The antibody Fv studied here covers a surface of the bacterial Bkd operon transcriptional regulator where a helix lies beside a strand and its adjoining loop. The helix mixes charged and nonpolar side chains, while the strand and loop offer backbone groups and a hydrophobic patch.

Target sequence: MPISVFASIKLERQREEELERFNAAISRWPEVVDCYLMTGQRDYLLRIVVRDLHAYDRFLNEKLTRLDGVASIESSFALSQIKRSNQLPI

Starting design: VH: QVQLQESGPGLVKPSQTLSLTCSFSGFSLNNFGFGLGWIRQPSGKGLEWLAYIKIADHTGYNPSLKSRLTISKDTSKNQVSLKITSVTAADTAVYFCARHFQLIFLYWGQGTLVTVSS VL: DIQMTQSTSSLSASVGDRVTITCRASQRIDKELAWYQQKPGKAVKLLIYYASYLSSGVPSRFSGSGSGTDYTLTISSLQQEDFATYFCQQHYGNTATFGQGTKLEIK

Structure prediction before any mutation:
């Protein structure tokens, strides 16, 4: 019954030093099951897996929003997983 | 532990401004995606959403009441306030403060009764 | 402007019964619907969000379903503590609208 929330992250600055600090922090958090550095206007896309929305609130409050340099977070709740594949099509 | 407590004047005369305060603990308004909101319930009636506030003072209002509502925050005091101008008897209700995620109201206060009467 | 309708204002049932409470939206809301429980003297409690996800600490006898405009809250085996008023609420977009409520009473 866990939930997935996709978090789109914008950093205040995109220097290598800031990216490295963000990457290191994310690597330590078991709630973050996927993390991608993105092209475009946003910097990262995370898939965060928690028990419920109360747990997502705690994760944001205790971990993600405590990082220096996070300018914004846009959260999208995953209603269902339509397809999952462990096999790459190449 | 999340806690929310509403406070208000109890009694307000018609045409005056109603001011409500929500004092909170156990979370921060700096938590992206989450905010506080106000909901009211007249006696024996349903629930009516009034307003929300999020980080960076992003606010929203019930369109039917928007011209009379102002929501604001004081992060140094862990308080959010709601003002309702030009009150009438129709504004008599229990007023609730609630923490929300995208208008899903996760935690509610116990509410405070406000009566508009001469 | 999305209106939420709970056509039944009061429902009588006995402990152990299966109870279903319905809610209809005036337009499609893409499962962005929550259910709340209200008891006198207690804080309002979130039960269900996104139509079918149980909030933390809600017993598994509660379930939600629906899509489009039609949604239901089901209590599979009613307990004494479940007698309360139940509200649905759309959380589609940037406004919120509640249904009128359904009061569940002892038969």
């Amino acid at each position: 019954m866990p939930i997935s929330v996709f978090a789109s992250i914008k950093l205040e600055r995109q220097r290598e030093e800031e990216l490295e600090r963000f990457n290191a922090a994310i690597s330590r958090w078991p709630e973050v099951v996927d993390c991608y550095l993105m092209t475009g206007q946003r910097d990262y896309l995370l898939r965060i897996v928690v028990r419920d929305l109360h747990a997502y609130d705690r994760f944001l409050n205790e971990k993600l929003t405590r990082l220096d340099g996070v300018a914004s977070i846009e959260s999208s709740f995953a209603l269902s997983q339509i397809k999952r594949s462990n096999q790459l099509p190449i | 532990q999340v806690q929310l407590q509403e406070s208000g004047p109890g009694l307000v005369k018609p045409s005056q401004t109603l001011s409500l305060t929500c004092s909170f603990s156990g979370f921060s308004l700096n938590n992206f995606g989450f905010g506080l909101g106000w909901i009211r319930q007249p006696s024996g009636k349903g629930l009516e959403w009034l307003a929300y506030i999020k980080i960076a003072d992003h606010t929203g209002y019930n369109p039917s009441l928007k011209s009379r509502l102002t929501i604001s925050k004081d992060t140094s005091k862990n308080q959010v306030s709601l003002k309702i101008t030009s009150v009438t008897a129709a504004d008599t209700a229990v007023y609730f403060c609630a923490r929300h995620f995208q208008l899903i109201f996760l935690y509610w206060g116990q509410g405070t009764l406000v009566t508009v009467s001469s | 402007d999305i209106q939420m309708t709970q056509s039944t204002s009061s429902l009588s049932a006995s402990v152990g019964d299966r109870v279903t409470i319905t809610c209809r939206a005036s337009q499609r809301i893409d499962k962005e619907l929550a259910w709340y429980q209200q008891k006198p003297g207690k804080a309002v409690k979130l039960l269900i969000y996104y139509a079918s996800y149980l909030s933390s600490g809600v017993p598994s006898r509660f379930s939600g379903s629906g899509s489009g405009t039609d949604y239901t809250l089901t209590i599979s085996s009613l307990q004494q503590e479940d007698f309360a008023t139940y509200f649905c609420q759309q959380h589609y977009g940037n406004t919120a609208t509640f249904g009128q409520g359904t009061k569940l009473e002892i038969k």

Structures are computed, as is each verdict on whether a change strengthens, weakens or maintains binding; nothing is measured. Binder residues carry H: or L: for the heavy or light chain, and target residues have no prefix. Numbering is sequential along each chain and follows no antibody scheme. Each variant is built from the best design so far and ranked against it, and its changes are kept only if it ranks higher.

## Round 1: H:Arg99 and L:Tyr49

With H:Arg99 to His and L:Tyr49 to Met, predicted affinity is far lower. In the starting design, H:Arg99 forms a salt bridge with Asp57, while L:Tyr49 rests against Leu53 and Phe77 and hydrogen-bonds to the Leu53 backbone. A shorter, mostly neutral histidine and a methionine with no hydroxyl probably forfeit both polar links, but the variant cannot be placed reliably.

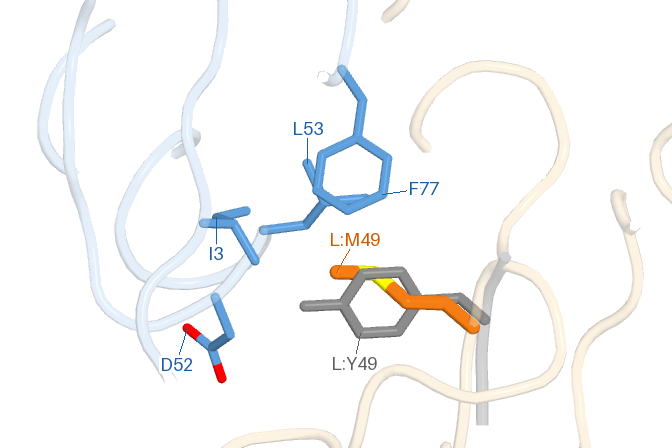
L:Tyr49 to Met near Leu53 and Phe77, with the old side chain gray, the new one orange and target residues blue. In every panel, a dashed line is a polar contact in that particular model; the discussion ignores those that don't recur across predictions.

## Round 2: H:Phe101 and H:Tyr107

Changing H:Phe101 to Val and H:Tyr107 to His sends computed binding sharply down. Within CDR-H3, H:Phe101 originally meets Leu53, Tyr56 and Ser75, and H:Tyr107 lies against His54. Both replacements are smaller and may leave gaps, although no dependable model shows their contacts.

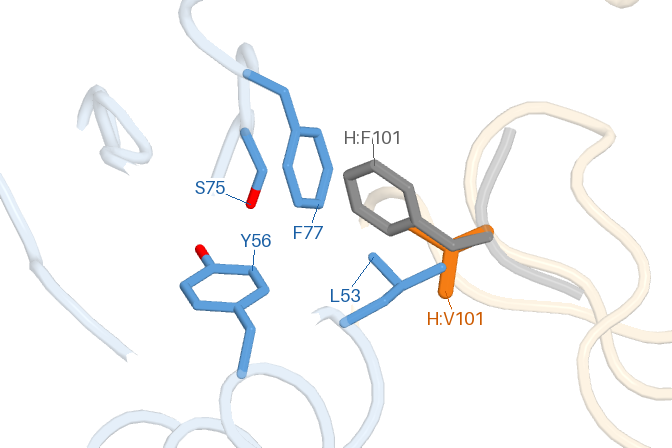
H:Phe101 to Val, shown with Leu53, Tyr56, Ser75 and Phe77.

## Round 3: H:Phe101

H:Phe101 to Val alone also ranks far lower, so this change suffices for a large loss without help from H:His107. The binding geometry is again uncertain. Valine is hydrophobic but presumably too short to span helix and strand as the phenyl ring does.

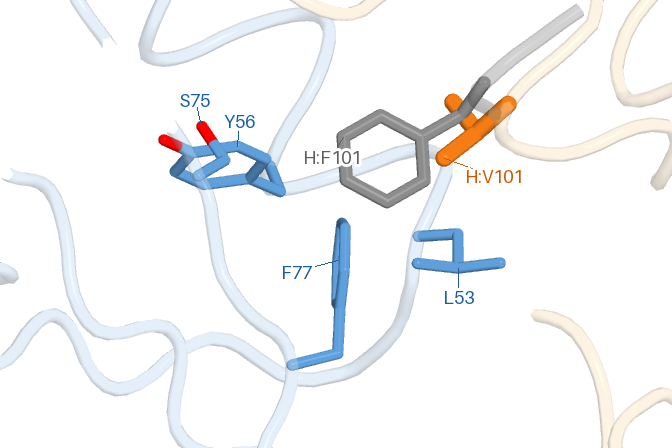
H:Phe101 to Val as a single change, beside Leu53, Tyr56 and Ser75.

## Round 4: H:Arg99 and H:Tyr107

Combining H:Arg99 to Asn with H:Tyr107 to His has a strongly negative predicted effect. No trustworthy complex emerges, but neutral asparagine cannot form the salt bridge to Asp57. Loss of that charge pair would also fit round 1, though altered packing against His54 may contribute here.

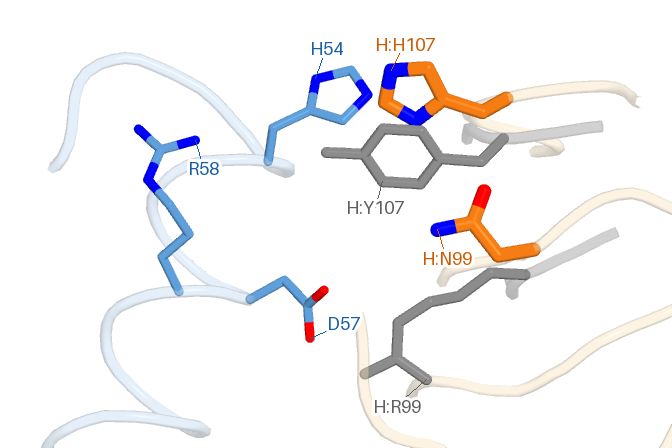
H:Arg99 to Asn and H:Tyr107 to His near His54, Asp57 and Arg58.

## Round 5: H:Phe32, H:Gln102 and L:Tyr50

The variant with H:Phe32 to Tyr, H:Gln102 to Ser and L:Tyr50 to Leu ranks lower. Beforehand, H:Phe32 sits against Thr65, Ala71, Ser72 and Ile73, H:Gln102 hydrogen-bonds to the Ser75 backbone, and L:Tyr50 covers Phe77 and Leu79. An added hydroxyl, a shortened polar side chain or a lost ring could each be responsible, and the new arrangement is unresolved.

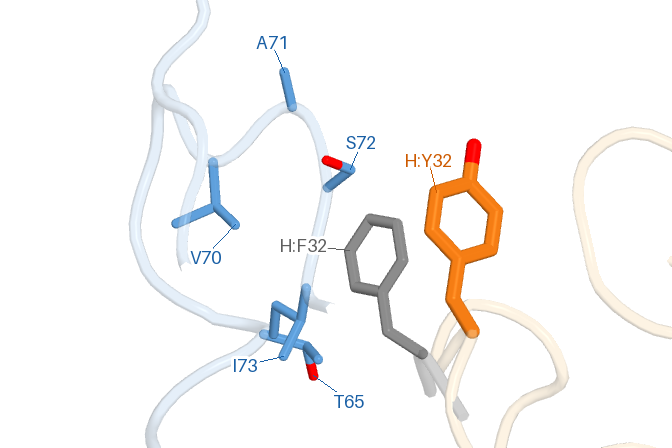
H:Phe32 to Tyr, laid onto the earlier design's pose, with Thr65, Ala71, Ser72 and Ile73.

## Round 6: Heavy-chain phenylalanines

After H:Phe32 to Val, H:Phe34 to Tyr and H:Phe101 to Asp, computed binding goes down steeply. H:Phe34 ordinarily lies along Tyr56, Asp57 and Leu60, so the changes affect packing on both helix and strand. Placing a carboxylate by Leu53 is plausibly costly, but the variant has no reliable pose and the effects cannot be separated.

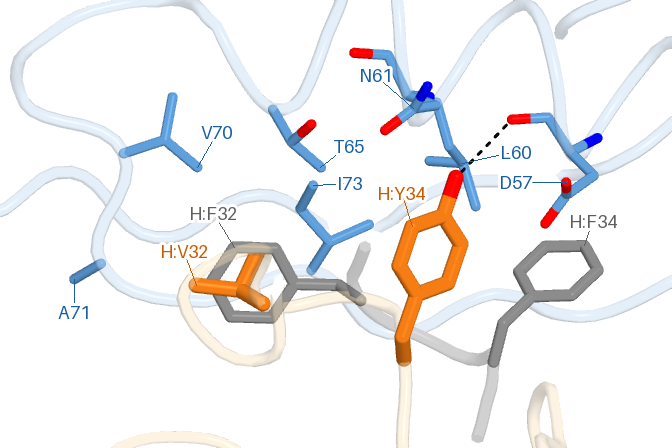
H:Phe32 to Val and H:Phe34 to Tyr, with Asp57, Leu60, Thr65 and Ile73.

## Round 7: Interface tyrosines

Predicted affinity is lower with H:Tyr107 to Trp, L:Tyr49 to Phe and L:Tyr50 to Trp. All remain aromatic, but L:Phe49 has no hydroxyl to offer the Leu53 backbone, and the larger indoles may fit poorly against His54, Phe77 and Leu79. The model is too uncertain to confirm either explanation.

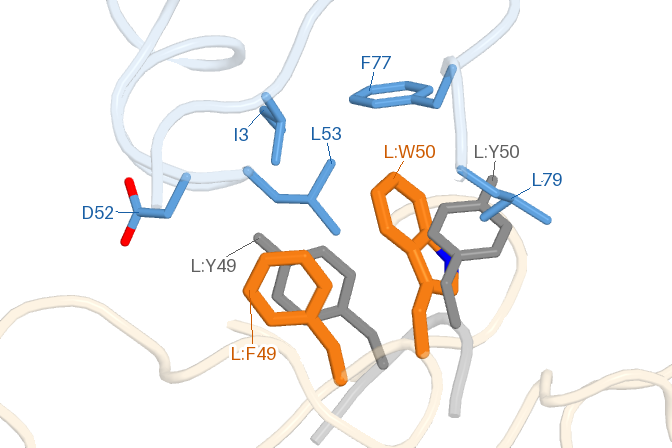
L:Tyr49 to Phe and L:Tyr50 to Trp beside Leu53, Phe77 and Leu79.

## Round 8: H:Ile55 and L:Ser56

With H:Ile55 to Lys and L:Ser56 to Gln, the modelled interface improves greatly, and both changes are carried forward. L:Ser56 hydrogen-bonds to Asp52, whereas L:Gln56 lies against His54 and hydrogen-bonds to Arg58. The longer amide side chain apparently reaches the helix better. Neither residue at H:55 has a steady target contact, making glutamine the likelier contributor, though it is not tested alone.

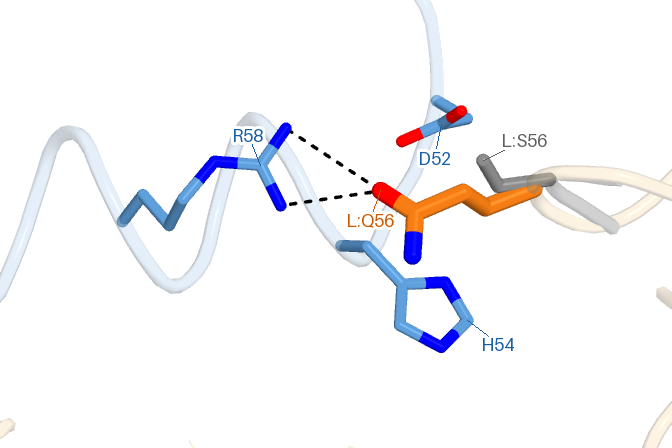
L:Ser56 to Gln, shown with Asp52, His54 and Arg58.

## Round 9: L:Gly93

Changing L:Gly93 to Asp gives higher predicted affinity, and this variant becomes the best design so far. The CDR-L3 position has no persistent contact with the target before or after, so contacts do not explain the gain.

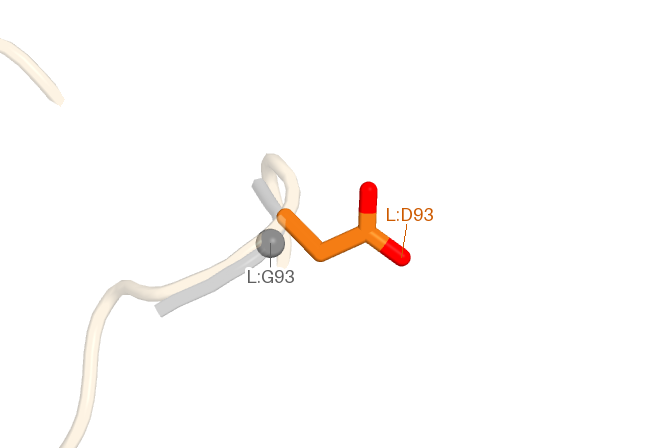
L:Gly93 to Asp, with no target residue close enough to draw.

## Round 10: H:Arg99, H:Leu106 and L:Tyr53

Together, H:Arg99 to Tyr, H:Leu106 to Val and L:Tyr53 to Val rank far lower. Asp57 again loses its cationic partner. In the parent, H:Leu106 contacts Leu53 and His54, while L:Tyr53 covers Ile3 and Phe77 and hydrogen-bonds to the Leu79 backbone. Short valines probably cannot fill these spaces, although the variant's placement is unclear.

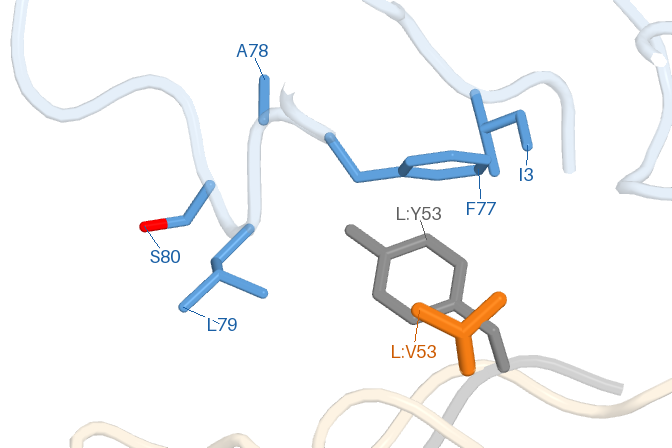
L:Tyr53 to Val near Ile3, Phe77 and Leu79.

## Round 11: H:Lys55, L:Lys31 and L:Glu32

Computed binding goes up with H:Lys55 to Ile, L:Lys31 to Arg and L:Glu32 to Tyr, and all three are kept. None of these positions previously holds a steady target contact, and now only L:Arg31 grazes Leu79 and Ser80, which hardly explains the result. The return to isoleucine suggests that the lysine from round 8 is dispensable.

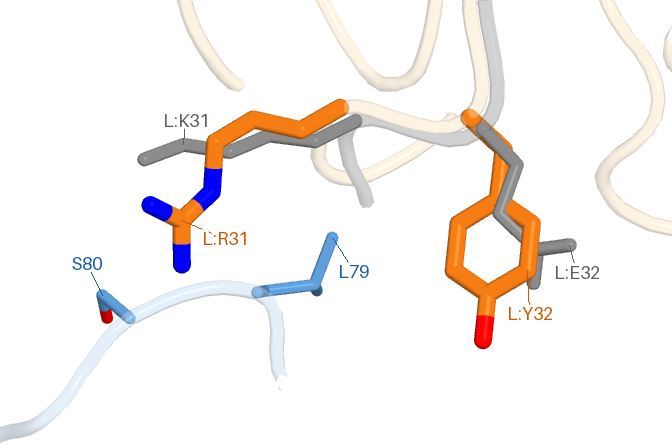
L:Lys31 to Arg and L:Glu32 to Tyr, with Leu79 and Ser80.

## Round 12: L:Tyr53

On changing L:Tyr53 to Met, the modelled interface deteriorates severely. Methionine touches Ile3 and Leu79 but loses the Phe77 contact and the hydrogen bond to the Leu79 backbone. Elsewhere, H:Phe101 trades Tyr56 for Phe77, H:Phe34 reaches Leu53, and H:Asn31 bonds to Thr65. These gains do not compensate, suggesting that the site favors a ring and hydroxyl over flexible hydrophobic bulk.

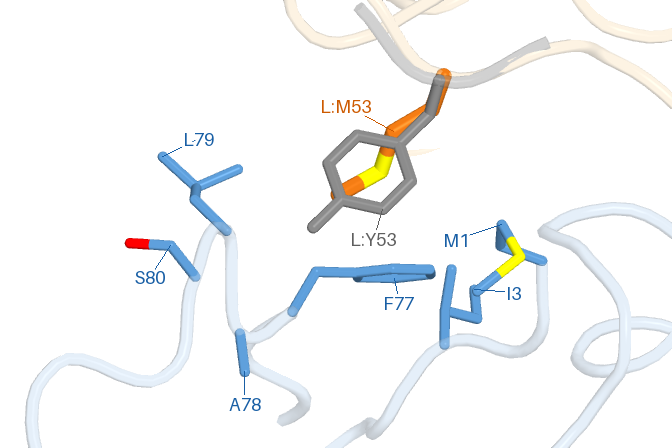
L:Tyr53 to Met beside Ile3, Phe77 and Leu79.

## Round 13: L:Asp30

L:Asp30 to Asn leaves predicted affinity essentially unchanged and is not retained. Both side chains merely brush Leu79, so the charge at this peripheral position seems to matter little.

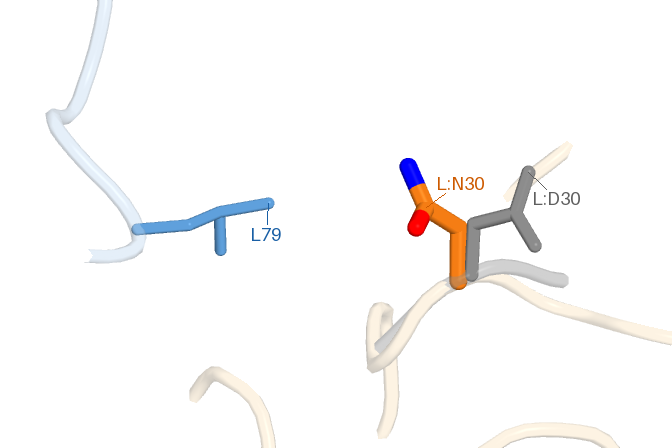
L:Asp30 to Asn, shown with Leu79.

## Round 14: H:Phe32, L:Tyr53 and L:Gln56

For H:Phe32 to Pro, L:Tyr53 to Lys and L:Gln56 to Ser, the predicted effect is strongly negative. The changes remove the ring beside Ile73, the ring beside Phe77 and the amide that reaches Arg58. No credible pose is available, but round 12 suggests that losing the tyrosine could account for much of the decline.

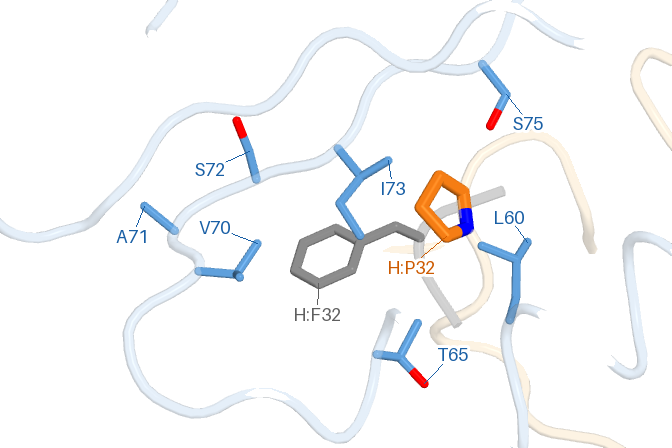
H:Phe32 to Pro near Leu60, Ala71, Ser72 and Ile73.

## Round 15: H:Asn30, H:Asn31 and L:Tyr49

The combination of H:Asn30 to Ser, H:Asn31 to Thr and L:Tyr49 to His ranks far lower. Position H:30 only skims Thr65 in either form. H:Thr31 keeps contact with Leu60 and Asn61 but loses the hydrogen bonds to the Asp57 side chain and backbone. L:His49 retains its packing and adds Ile3, yet no longer bonds to the Leu53 backbone. These lost polar links probably outweigh new backbone hydrogen bonds from H:Leu106 to His54 and L:Gln56 to Asp52.

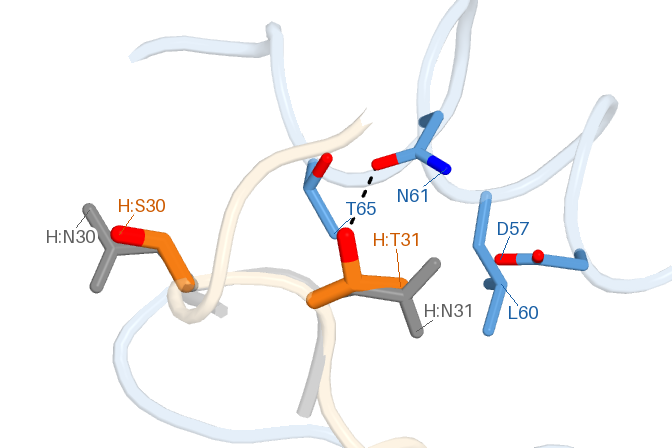
H:Asn30 to Ser and H:Asn31 to Thr, with Asp57, Leu60, Asn61 and Thr65.

## Round 16: H:Phe32

With H:Phe32 to Pro alone, computed binding goes down, less steeply than in round 14. Proline keeps Ile73 and gains Leu60 and a backbone hydrogen bond to Ser75, but gives up Ala71 and Ser72. H:Asn31 also loses its bond to Asn61, and H:Ile104 its contact with Leu53, perhaps because the rigid residue shifts how the heavy chain sits.

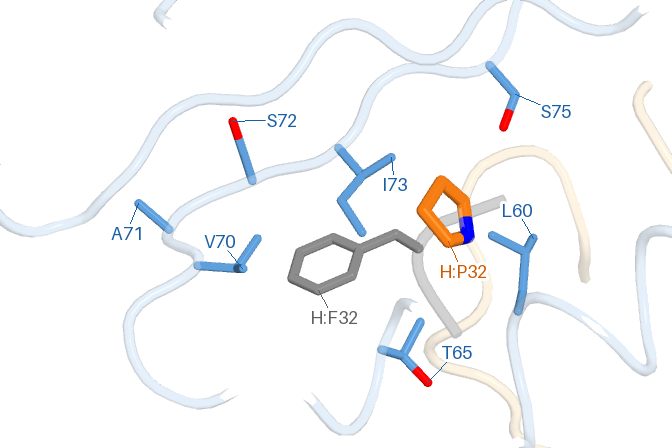
H:Phe32 to Pro as a single change, with Leu60, Ala71, Ile73 and Ser75.

## What the predictions favor

The best design overall comes from round 11 and ranks far higher than the start, from which it differs by L:Lys31 to Arg, L:Glu32 to Tyr, L:Ser56 to Gln and L:Gly93 to Asp. Its interface is predicted with confidence.

Final design: VH: QVQLQESGPGLVKPSQTLSLTCSFSGFSLNNFGFGLGWIRQPSGKGLEWLAYIKIADHTGYNPSLKSRLTISKDTSKNQVSLKITSVTAADTAVYFCARHFQLIFLYWGQGTLVTVSS VL: DIQMTQSTSSLSASVGDRVTITCRASQRIDRYLAWYQQKPGKAVKLLIYYASYLSQGVPSRFSGSGSGTDYTLTISSLQQEDFATYFCQQHYDNTATFGQGTKLEIK

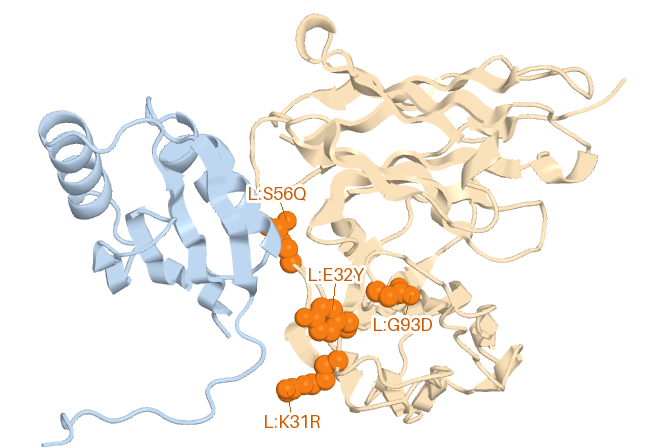
The final complex, with the target pale blue, the binder pale orange and side chains differing from the start as orange spheres.

Along the helix, the predictions favor polar partners with suitable reach: arginine at H:99 and asparagine at H:31 for Asp57, and glutamine at L:56 for His54 and Arg58. Each of these preferences is inferred from combined changes. H:Phe34, H:Ile104, H:Leu106 and H:Tyr107 supply the surrounding packing.

Toward the strand and loop, they favor aromatic side chains. Single changes support phenylalanine at H:101 and H:32 and tyrosine at L:53. Combined changes point to tyrosines at L:49 and L:50 around Phe77, and to H:Gln102 for the Ser75 backbone. The models argue against shrinking these rings, placing charges among them, removing the cation beside Asp57, or giving up the tyrosine hydrogen bonds to the backbone of Leu53 and Leu79.